The target is an archease domain-containing protein from an Acidimicrobiia bacterium.

Target sequence: MDAYRQIAPTVFVAFGVTLPELFEHAASAGFSLVADPATITPTYSWPVVAPGDTMDELLVNWIGELALVAHEEGIVPSFFVVDRLEEGGVQGSLSGLPRDQEDTGGRLHGLTDPKPSIVVVPDGFWAEVHFDHRQ

Starting minibinder: MFTAELDLDDGDTLEVTFPASSMTDLEDYLIVRIEKPDAVYYIVFDIDRKEDEDGNLLAGEGIAYIYRKKDGKTKRIKTGTFELESLD

Predicted complex (target, then binder):
Amino acid sequence: MDAYRQIAPTVFVAFGVTLPELFEHAASAGFSLVADPATITPTYSWPVVAPGDTMDELLVNWIGELALVAHEEGIVPSFFVVDRLEEGGVQGSLSGLPRDQEDTGGRLHGLTDPKPSIVVVPDGFWAEVHFDHRQ
Amino acid sequence: MFTAELDLDDGDTLEVTFPASSMTDLEDYLIVRIEKPDAVYYIVFDIDRKEDEDGNLLAGEGIAYIYRKKDGKTKRIKTGTFELESLD
Repeated sequence: MDAYRQIAPTVFVAFGVTLPELFEHAASAGFSLVADPATITPTYSWPVVAPGDTMDELLVNWIGELALVAHEEGIVPSFFVVDRLEEGGVQGSLSGLPRDQEDTGGRLHGLTDPKPSIVVVPDGFWAEVHFDHRQ
Repeated sequence: MFTAELDLDDGDTLEVTFPASSMTDLEDYLIVRIEKPDAVYYIVFDIDRKEDEDGNLLAGEGIAYIYRKKDGKTKRIKTGTFELESLD
């Protein structure tokens, strides 16, 4: 199973063998709209934490918090790690390089409606994720 | 039962009391869920903790972030420092 597949300009199906991996791959999918990850060495890392009541809500808040931290710190991220994922919260990091003027890929603001609904399958977890990506 | 005193970056102070059942422990972070009539709030504590000999949380301090969930959207609304202690 691929980590993610683009099915529309701002819509991806993300997959993980585990829920943390799904969260990491969903992040990779969204930020691929901003910059080619192959061009971004994950040199600088920032911690990210988000609250939420359900796994679907945590996925929304995870992507939203990643987008917020990336913007606040001026980072173009290419690598994402989930260290802990519990009912009630998610903790991890993003890594990348400082943004410069040549970064023309727009900005990720998070997920938009419809909200994801994580699907359990024999081989893992997938979600259709709709990104709020602004040029 | 725990109490936390927060000194918010906007100059306000806040004291909250909450049961252990409202807490999610992520080791480096402690997340407290507080349901109010107007919204659900989360306080995310980036916590340096002090524990008793059995590993139970006695106290902590660090940076806190307050989130509000309203109309299905969760946003960070305040940041500050905190001191937390057990009332038990």

All structures and binding effects described here are computed predictions, not experimental measurements.

## Mutant 1: Y29E, I31Q, Y67K

The binder is changed by Y29E, I31Q and Y67K. Its Tyr29 rests on the target's Val49 and Gln91, Ile31 on Pro51, and Tyr67 on Pro51 and Glu65, with a hydrogen bond to the glutamate. What follows for predicted binding is severe impairment. No reliable bound arrangement emerges, probably because three polar side chains are poor partners for the nonpolar valine and proline.

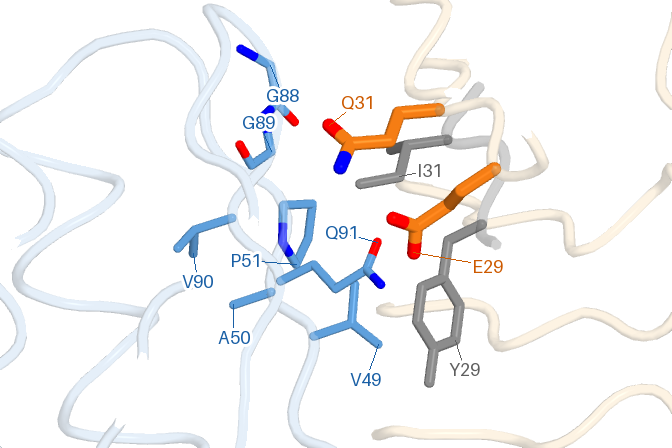
I31Q and Y29E are overlaid on the earlier pose near target Val49, Pro51 and Gln91, with old side chains gray, new ones orange and target residues blue. Throughout, dashed lines are the polar contacts of just the one model drawn; some don't hold up in repeat predictions, and the text doesn't count them.

## Mutant 2: K69R

Binder Lys69 forms salt bridges with target Asp53 and Glu57. If the binder takes on K69R, its engagement with the target is predicted to be preserved. Arginine makes the same bridges, suggesting that either long, positive side chain can serve. The starting sequence remains the working design.

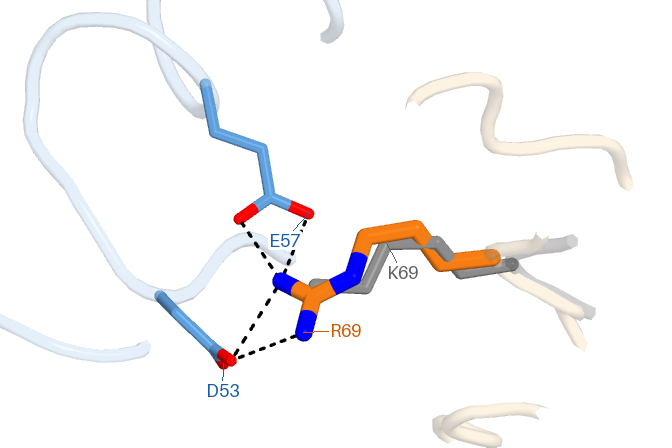
K69R is shown with target Asp53 and Glu57.

## Mutant 3: E27G, D54N

Binder Glu27 forms a salt bridge with target Arg84, while binder Asp54 has no lasting contact. With E27G and D54N in place, predicted binding is stronger, and this mutant becomes the working design.

Gly27 only grazes Arg84, and Asn54 stays out of contact. Binder Asp25 gains a backbone hydrogen bond to Arg84, while binder Leu26 leaves target Val90 and binder Asp28 loses its hydrogen bond to target Gln91. Glycine may let the loop settle more favorably, but neither replacement is tested alone.

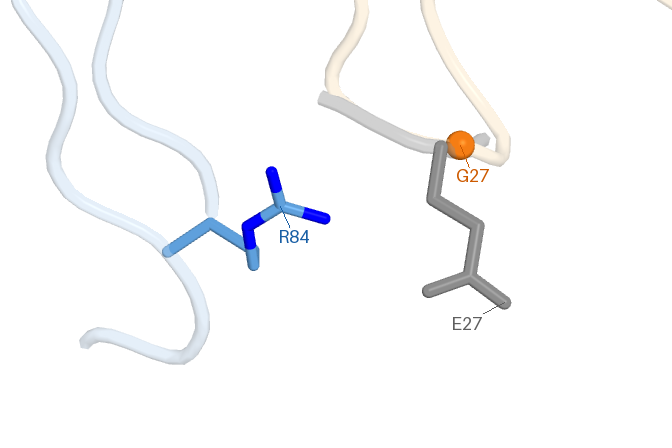
E27G is shown with target Arg84.

## Mutant 4: T24Y, R33H

Binder Thr24 hydrogen-bonds to the backbone of target Glu87 and touches Gly88, and binder Arg33 pairs with target Asp53. The T24Y, R33H mutant's affinity is estimated to be far lower than that of the working design. The complex cannot be placed with confidence. Tyrosine may be too large for threonine's site, and the shorter, mostly neutral histidine is unlikely to sustain the salt bridge.

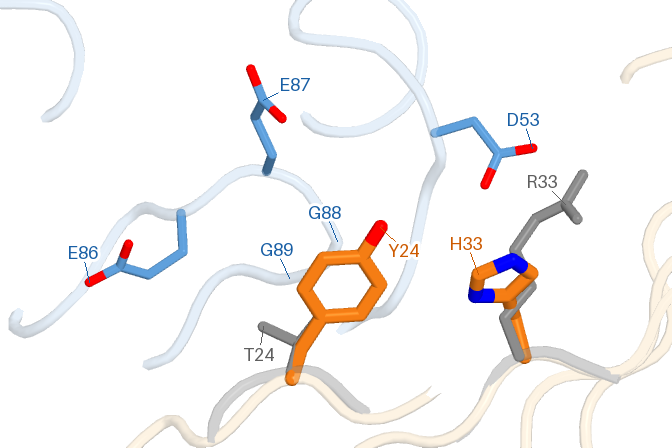
T24Y and R33H are overlaid on the earlier pose near target Asp53, Glu87 and Gly88.

## Mutant 5: T24Q, L26F, R33G

The replacements T24Q, L26F and R33G alter the same two binder positions along with Leu26, which lies against target Glu86, Gly89 and Gln91. The predicted result is a large impairment, with no well-defined binding mode. Glycine cannot pair with target Asp53 and may also weaken its own strand, though the two larger side chains could share the blame.

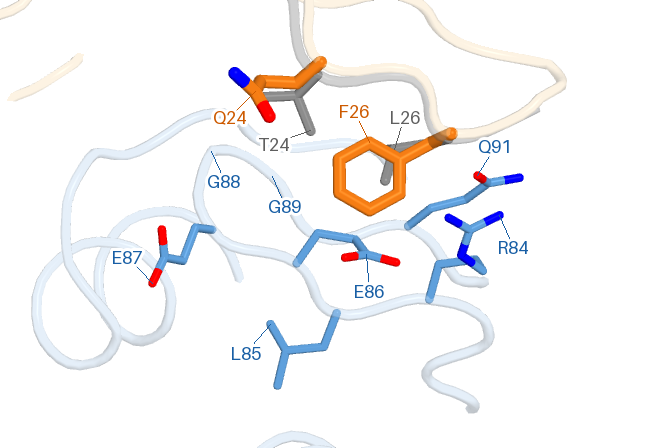
L26F and T24Q are overlaid on the earlier pose near target Glu86, Glu87, Gly89 and Gln91.

## Mutant 6: T24R, Y42R, K69A

Binder Tyr42 covers target Pro51, Gly52 and Asp53 and hydrogen-bonds to the aspartate. Binder Thr24 holds the target's Glu87 backbone, and binder Lys69 bridges its Asp53 and Glu57. If the binder takes on T24R, Y42R and K69A, its engagement is expected to be greatly impaired. No dependable pose results. The new arginines apparently cannot make up for a lost ring and a lost lysine, even near acidic residues.

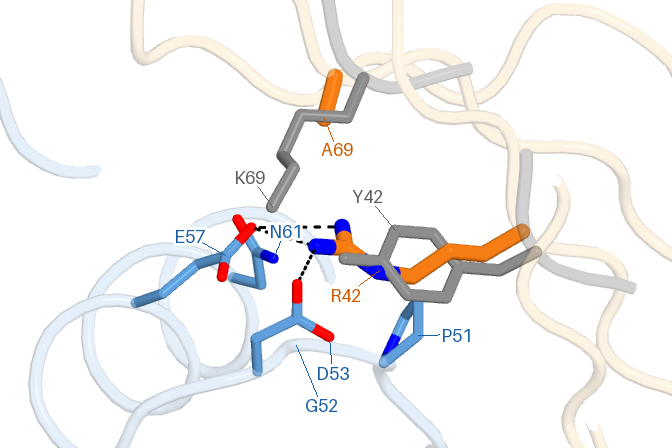
Y42R and K69A are shown with target Pro51, Gly52, Asp53 and Glu57.

## Mutant 7: V40I, Y42F, Y67F

Binder Val40 makes no steady contact. Binder Tyr42 and Tyr67 both lean on target Pro51 and hydrogen-bond to target Asp53 and Glu65, respectively. With V40I, Y42F and Y67F in place, modelled binding is stronger, and all three are carried forward.

Both phenylalanines stay on Pro51 without those hydrogen bonds, and Ile40 just brushes Asp53. The rings seem to matter more than the hydroxyls, whose bonds may barely repay the cost of leaving water. The gain cannot be assigned to any one replacement.

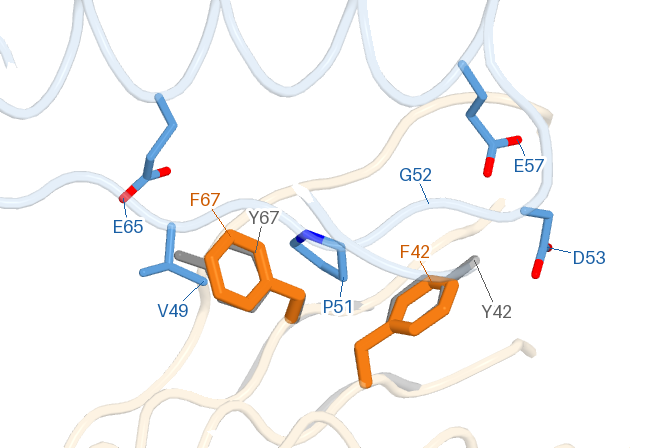
Y42F and Y67F are shown with target Pro51, Gly52, Asp53 and Glu65.

## Mutant 8: D25A, L26A, G72Y

Binder Asp25 and Gly72 make backbone hydrogen bonds to target Arg84 and Lys115, respectively, and binder Leu26 meets target Glu86, Gly89 and Gln91. The D25A, L26A, G72Y mutant's affinity is estimated to be far below the working design's. Its position on the target is uncertain. Alanine offers less packing surface than leucine, and tyrosine may distort a loop shape that glycine permits.

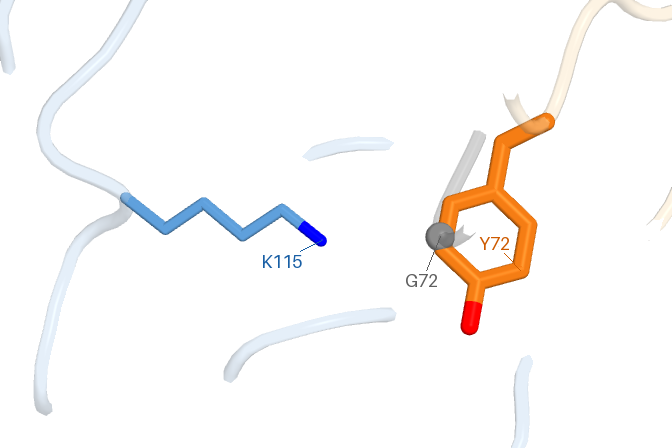
G72Y is overlaid on the earlier pose beside target Lys115.

## Mutant 9: R33H, K69H

The binder is changed by R33H and K69H, replacing both its salt-bridge partners for target Asp53, of which the lysine also reaches Glu57. A steep loss of predicted binding follows, and no convincing complex is found. Histidine probably lacks both the reach and the steady charge that this acidic patch favors.

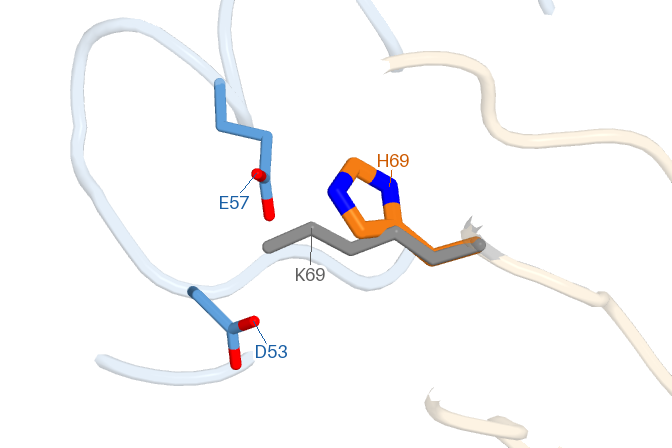
K69H is overlaid on the earlier pose beside target Asp53 and Glu57.

## Mutant 10: L26T, I31V, F42I

Binder Leu26 lies against target Glu86, Gly89 and Gln91, while binder Ile31 and Phe42 share target Pro51. If the binder takes on L26T, I31V and F42I, its engagement is predicted to be greatly impaired.

Ile42 keeps Pro51 but loses target Gly52, and Thr26 and Val31 make only glancing contacts. Binder Thr24 releases the target backbone, while binder Tyr65 comes to rest on target Val49. Shrinking three side chains together appears to let the binder slip.

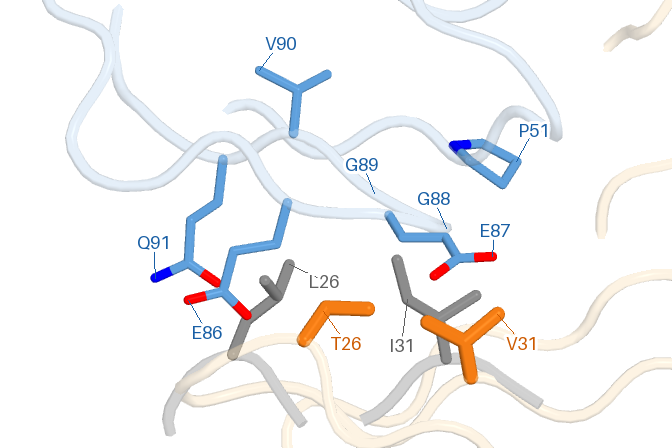
L26T and I31V are shown with target Pro51 and the stretch from Glu86 to Gln91.

## Mutant 11: Y65K

In the working design, binder Tyr65 has no persistent contact with the target. With Y65K in place, computed binding is stronger, and the replacement is kept.

Lys65 forms a salt bridge with the target's Glu65. Binder Leu26, Ile31 and Phe42 add packing against target Arg84, Val49 and Asp53, respectively, while binder Lys69 loses its packing against Glu57 but keeps the bridge. The likely benefit is that an idle position now complements a target charge.

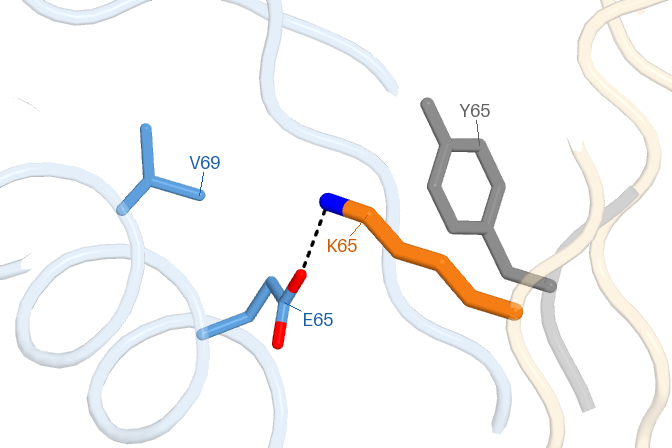
Y65K is shown with target Glu65 and Val69.

## Mutant 12: L26K

Binder Leu26 now nestles against target Arg84, Glu86 and Gln91, with a backbone hydrogen bond to the arginine. The L26K mutant's affinity is estimated to be lower than that of the working design.

Lys26 keeps that bond and gains a salt bridge with Glu86, but brings positive charge close to Arg84. Binder Thr24 loses its hydrogen bond, and binder Ile31 leaves target Val49 and Pro51. Repulsion and lost packing plausibly outweigh the new bridge.

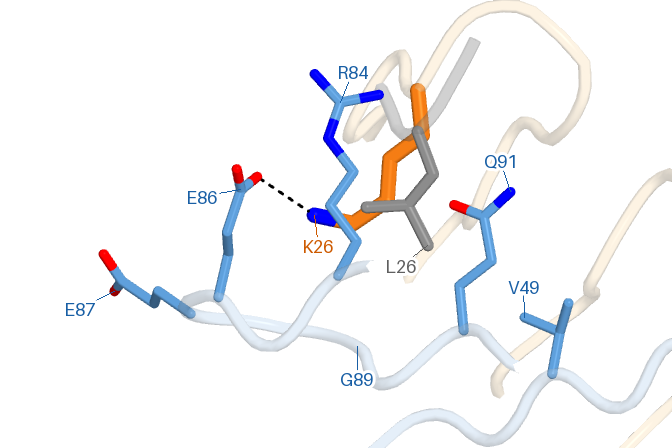
L26K is shown with target Arg84, Glu86 and Gln91.

## Mutant 13: K73Y, T74N

The binder is changed by K73Y and T74N, where Lys73 skims target Lys115 and Thr74 rests on target Asn61. What follows for predicted binding is impairment.

Tyr73 meets target Val60 and Lys115 and hydrogen-bonds to Asp113, while Asn74 hydrogen-bonds to target Asn61 and the Pro51 backbone. These gains do not explain the outcome. The cost may lie elsewhere, as binder Leu26, Ile31 and Phe42 lose packing against target Gln91, Val49 and Asp53, respectively.

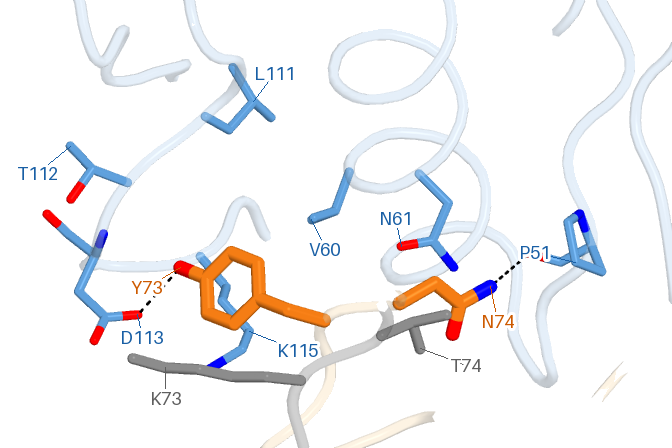
K73Y and T74N are shown with target Pro51, Val60, Asn61, Asp113 and Lys115.

## Mutant 14: K69Q

Binder Lys69 still bridges target Asp53 and Glu57. If the binder takes on K69Q, its engagement is expected to be impaired. Glutamine scarcely touches either acid, and binder Ile31 and Phe42 lose some packing. Since arginine is tolerated here, positive charge seems to supply something that polarity alone does not.

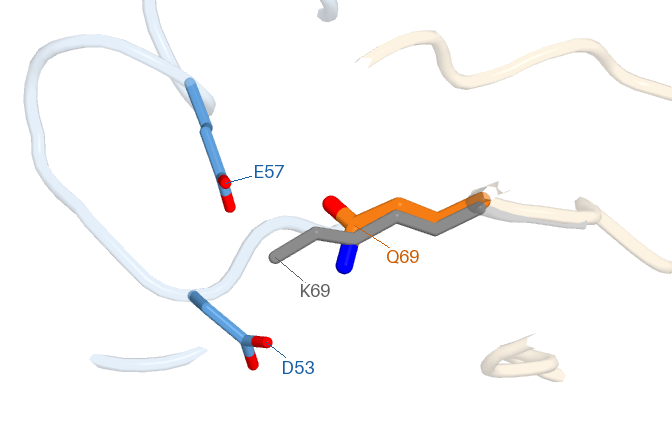
K69Q is shown with target Asp53 and Glu57.

## Mutant 15: L26P, F42P

Binder Leu26 holds target Arg84 through packing and a backbone hydrogen bond, and binder Phe42 spans target Pro51 to Asp53. With L26P and F42P in place, predicted binding is far weaker than for the working design.

Pro26 has no stable contact, and Pro42 retains only Pro51. Binder Asp28 gains a bridge to Arg84, but binder Thr24 loses its hydrogen bond and binder Val44 leaves Pro51. Proline restricts the backbone and lacks an amide hydrogen, so it may distort both loop and strand.

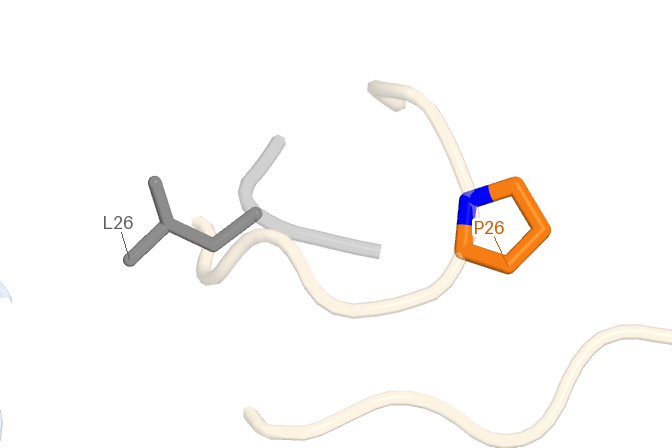
L26P is shown with the old binder laid onto the new pose and no target residue near enough to draw.

## Mutant 16: F42V

F42V alone replaces the binder ring that covers target Pro51, Gly52 and Asp53. This mutant's affinity is estimated to be lower than the working design's. Val42 reaches only Pro51, binder Thr24 loses its hydrogen bond, and binder Ile31 leaves target Val49 and Pro51. Valine is nonpolar and suits a strand, so the missing property is probably the ring's breadth.

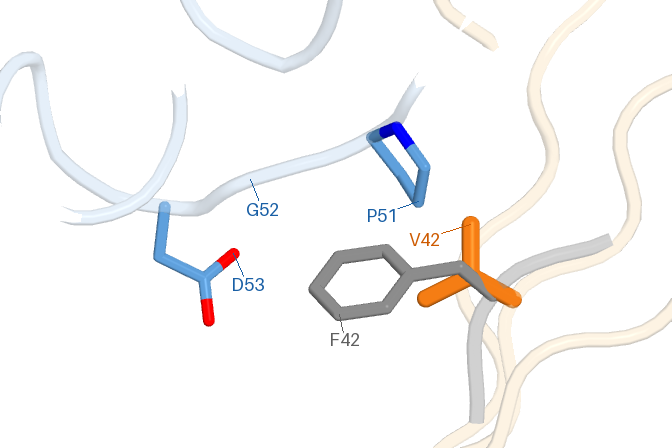
F42V is shown with target Pro51, Gly52 and Asp53.

## What the target favors

The best design is mutant 11, which carries E27G, V40I, Y42F, D54N, Y65K and Y67F. It is predicted to bind far better than the start, with a confidently modelled interface.

Final sequence: MFTAELDLDDGDTLEVTFPASSMTDLGDYLIVRIEKPDAIYFIVFDIDRKEDENGNLLAGEGIAKIFRKKDGKTKRIKTGTFELESLD

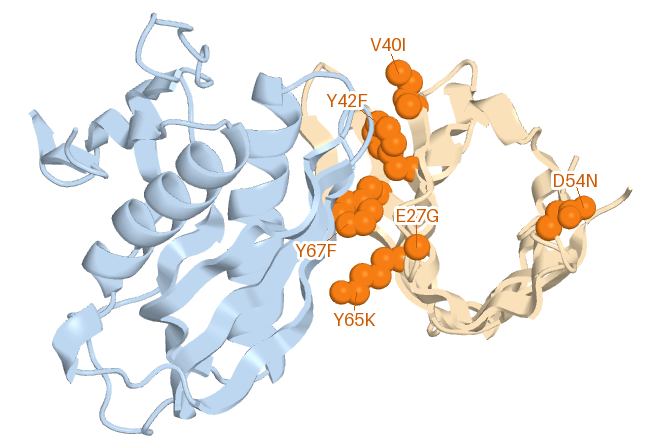
The final complex shows the target in pale blue and the binder in pale orange, with side chains that differ from the start as orange spheres.

The predictions favor a largely nonpolar face over target Val49 and Pro51, supplied by binder Tyr29, Ile31, Phe42, Val44 and Phe67. An aromatic ring suits position 42, and neither 42 nor 67 appears to need a hydroxyl.

Beside this face, they favor long, positive side chains. Binder Arg33 meets target Asp53, lysine or arginine at binder position 69 meets Asp53 and Glu57, and binder Lys65 and Arg76 meet target Glu65, with Arg76 also reaching target Glu72. At the edges, the favored binder keeps Thr24 against the target's Glu87 backbone, an uncharged Leu26 beside target Arg84, and glycines at 27 and 72. The evidence is most direct for positions 26, 42, 65 and 69, where single replacements are tested.

The predictions disfavor making the central face polar, shrinking its side chains, removing positive charge opposite the acids, placing lysine beside target Arg84, and introducing prolines at 26 and 42. New polar contacts seem worthwhile chiefly when the central packing survives them.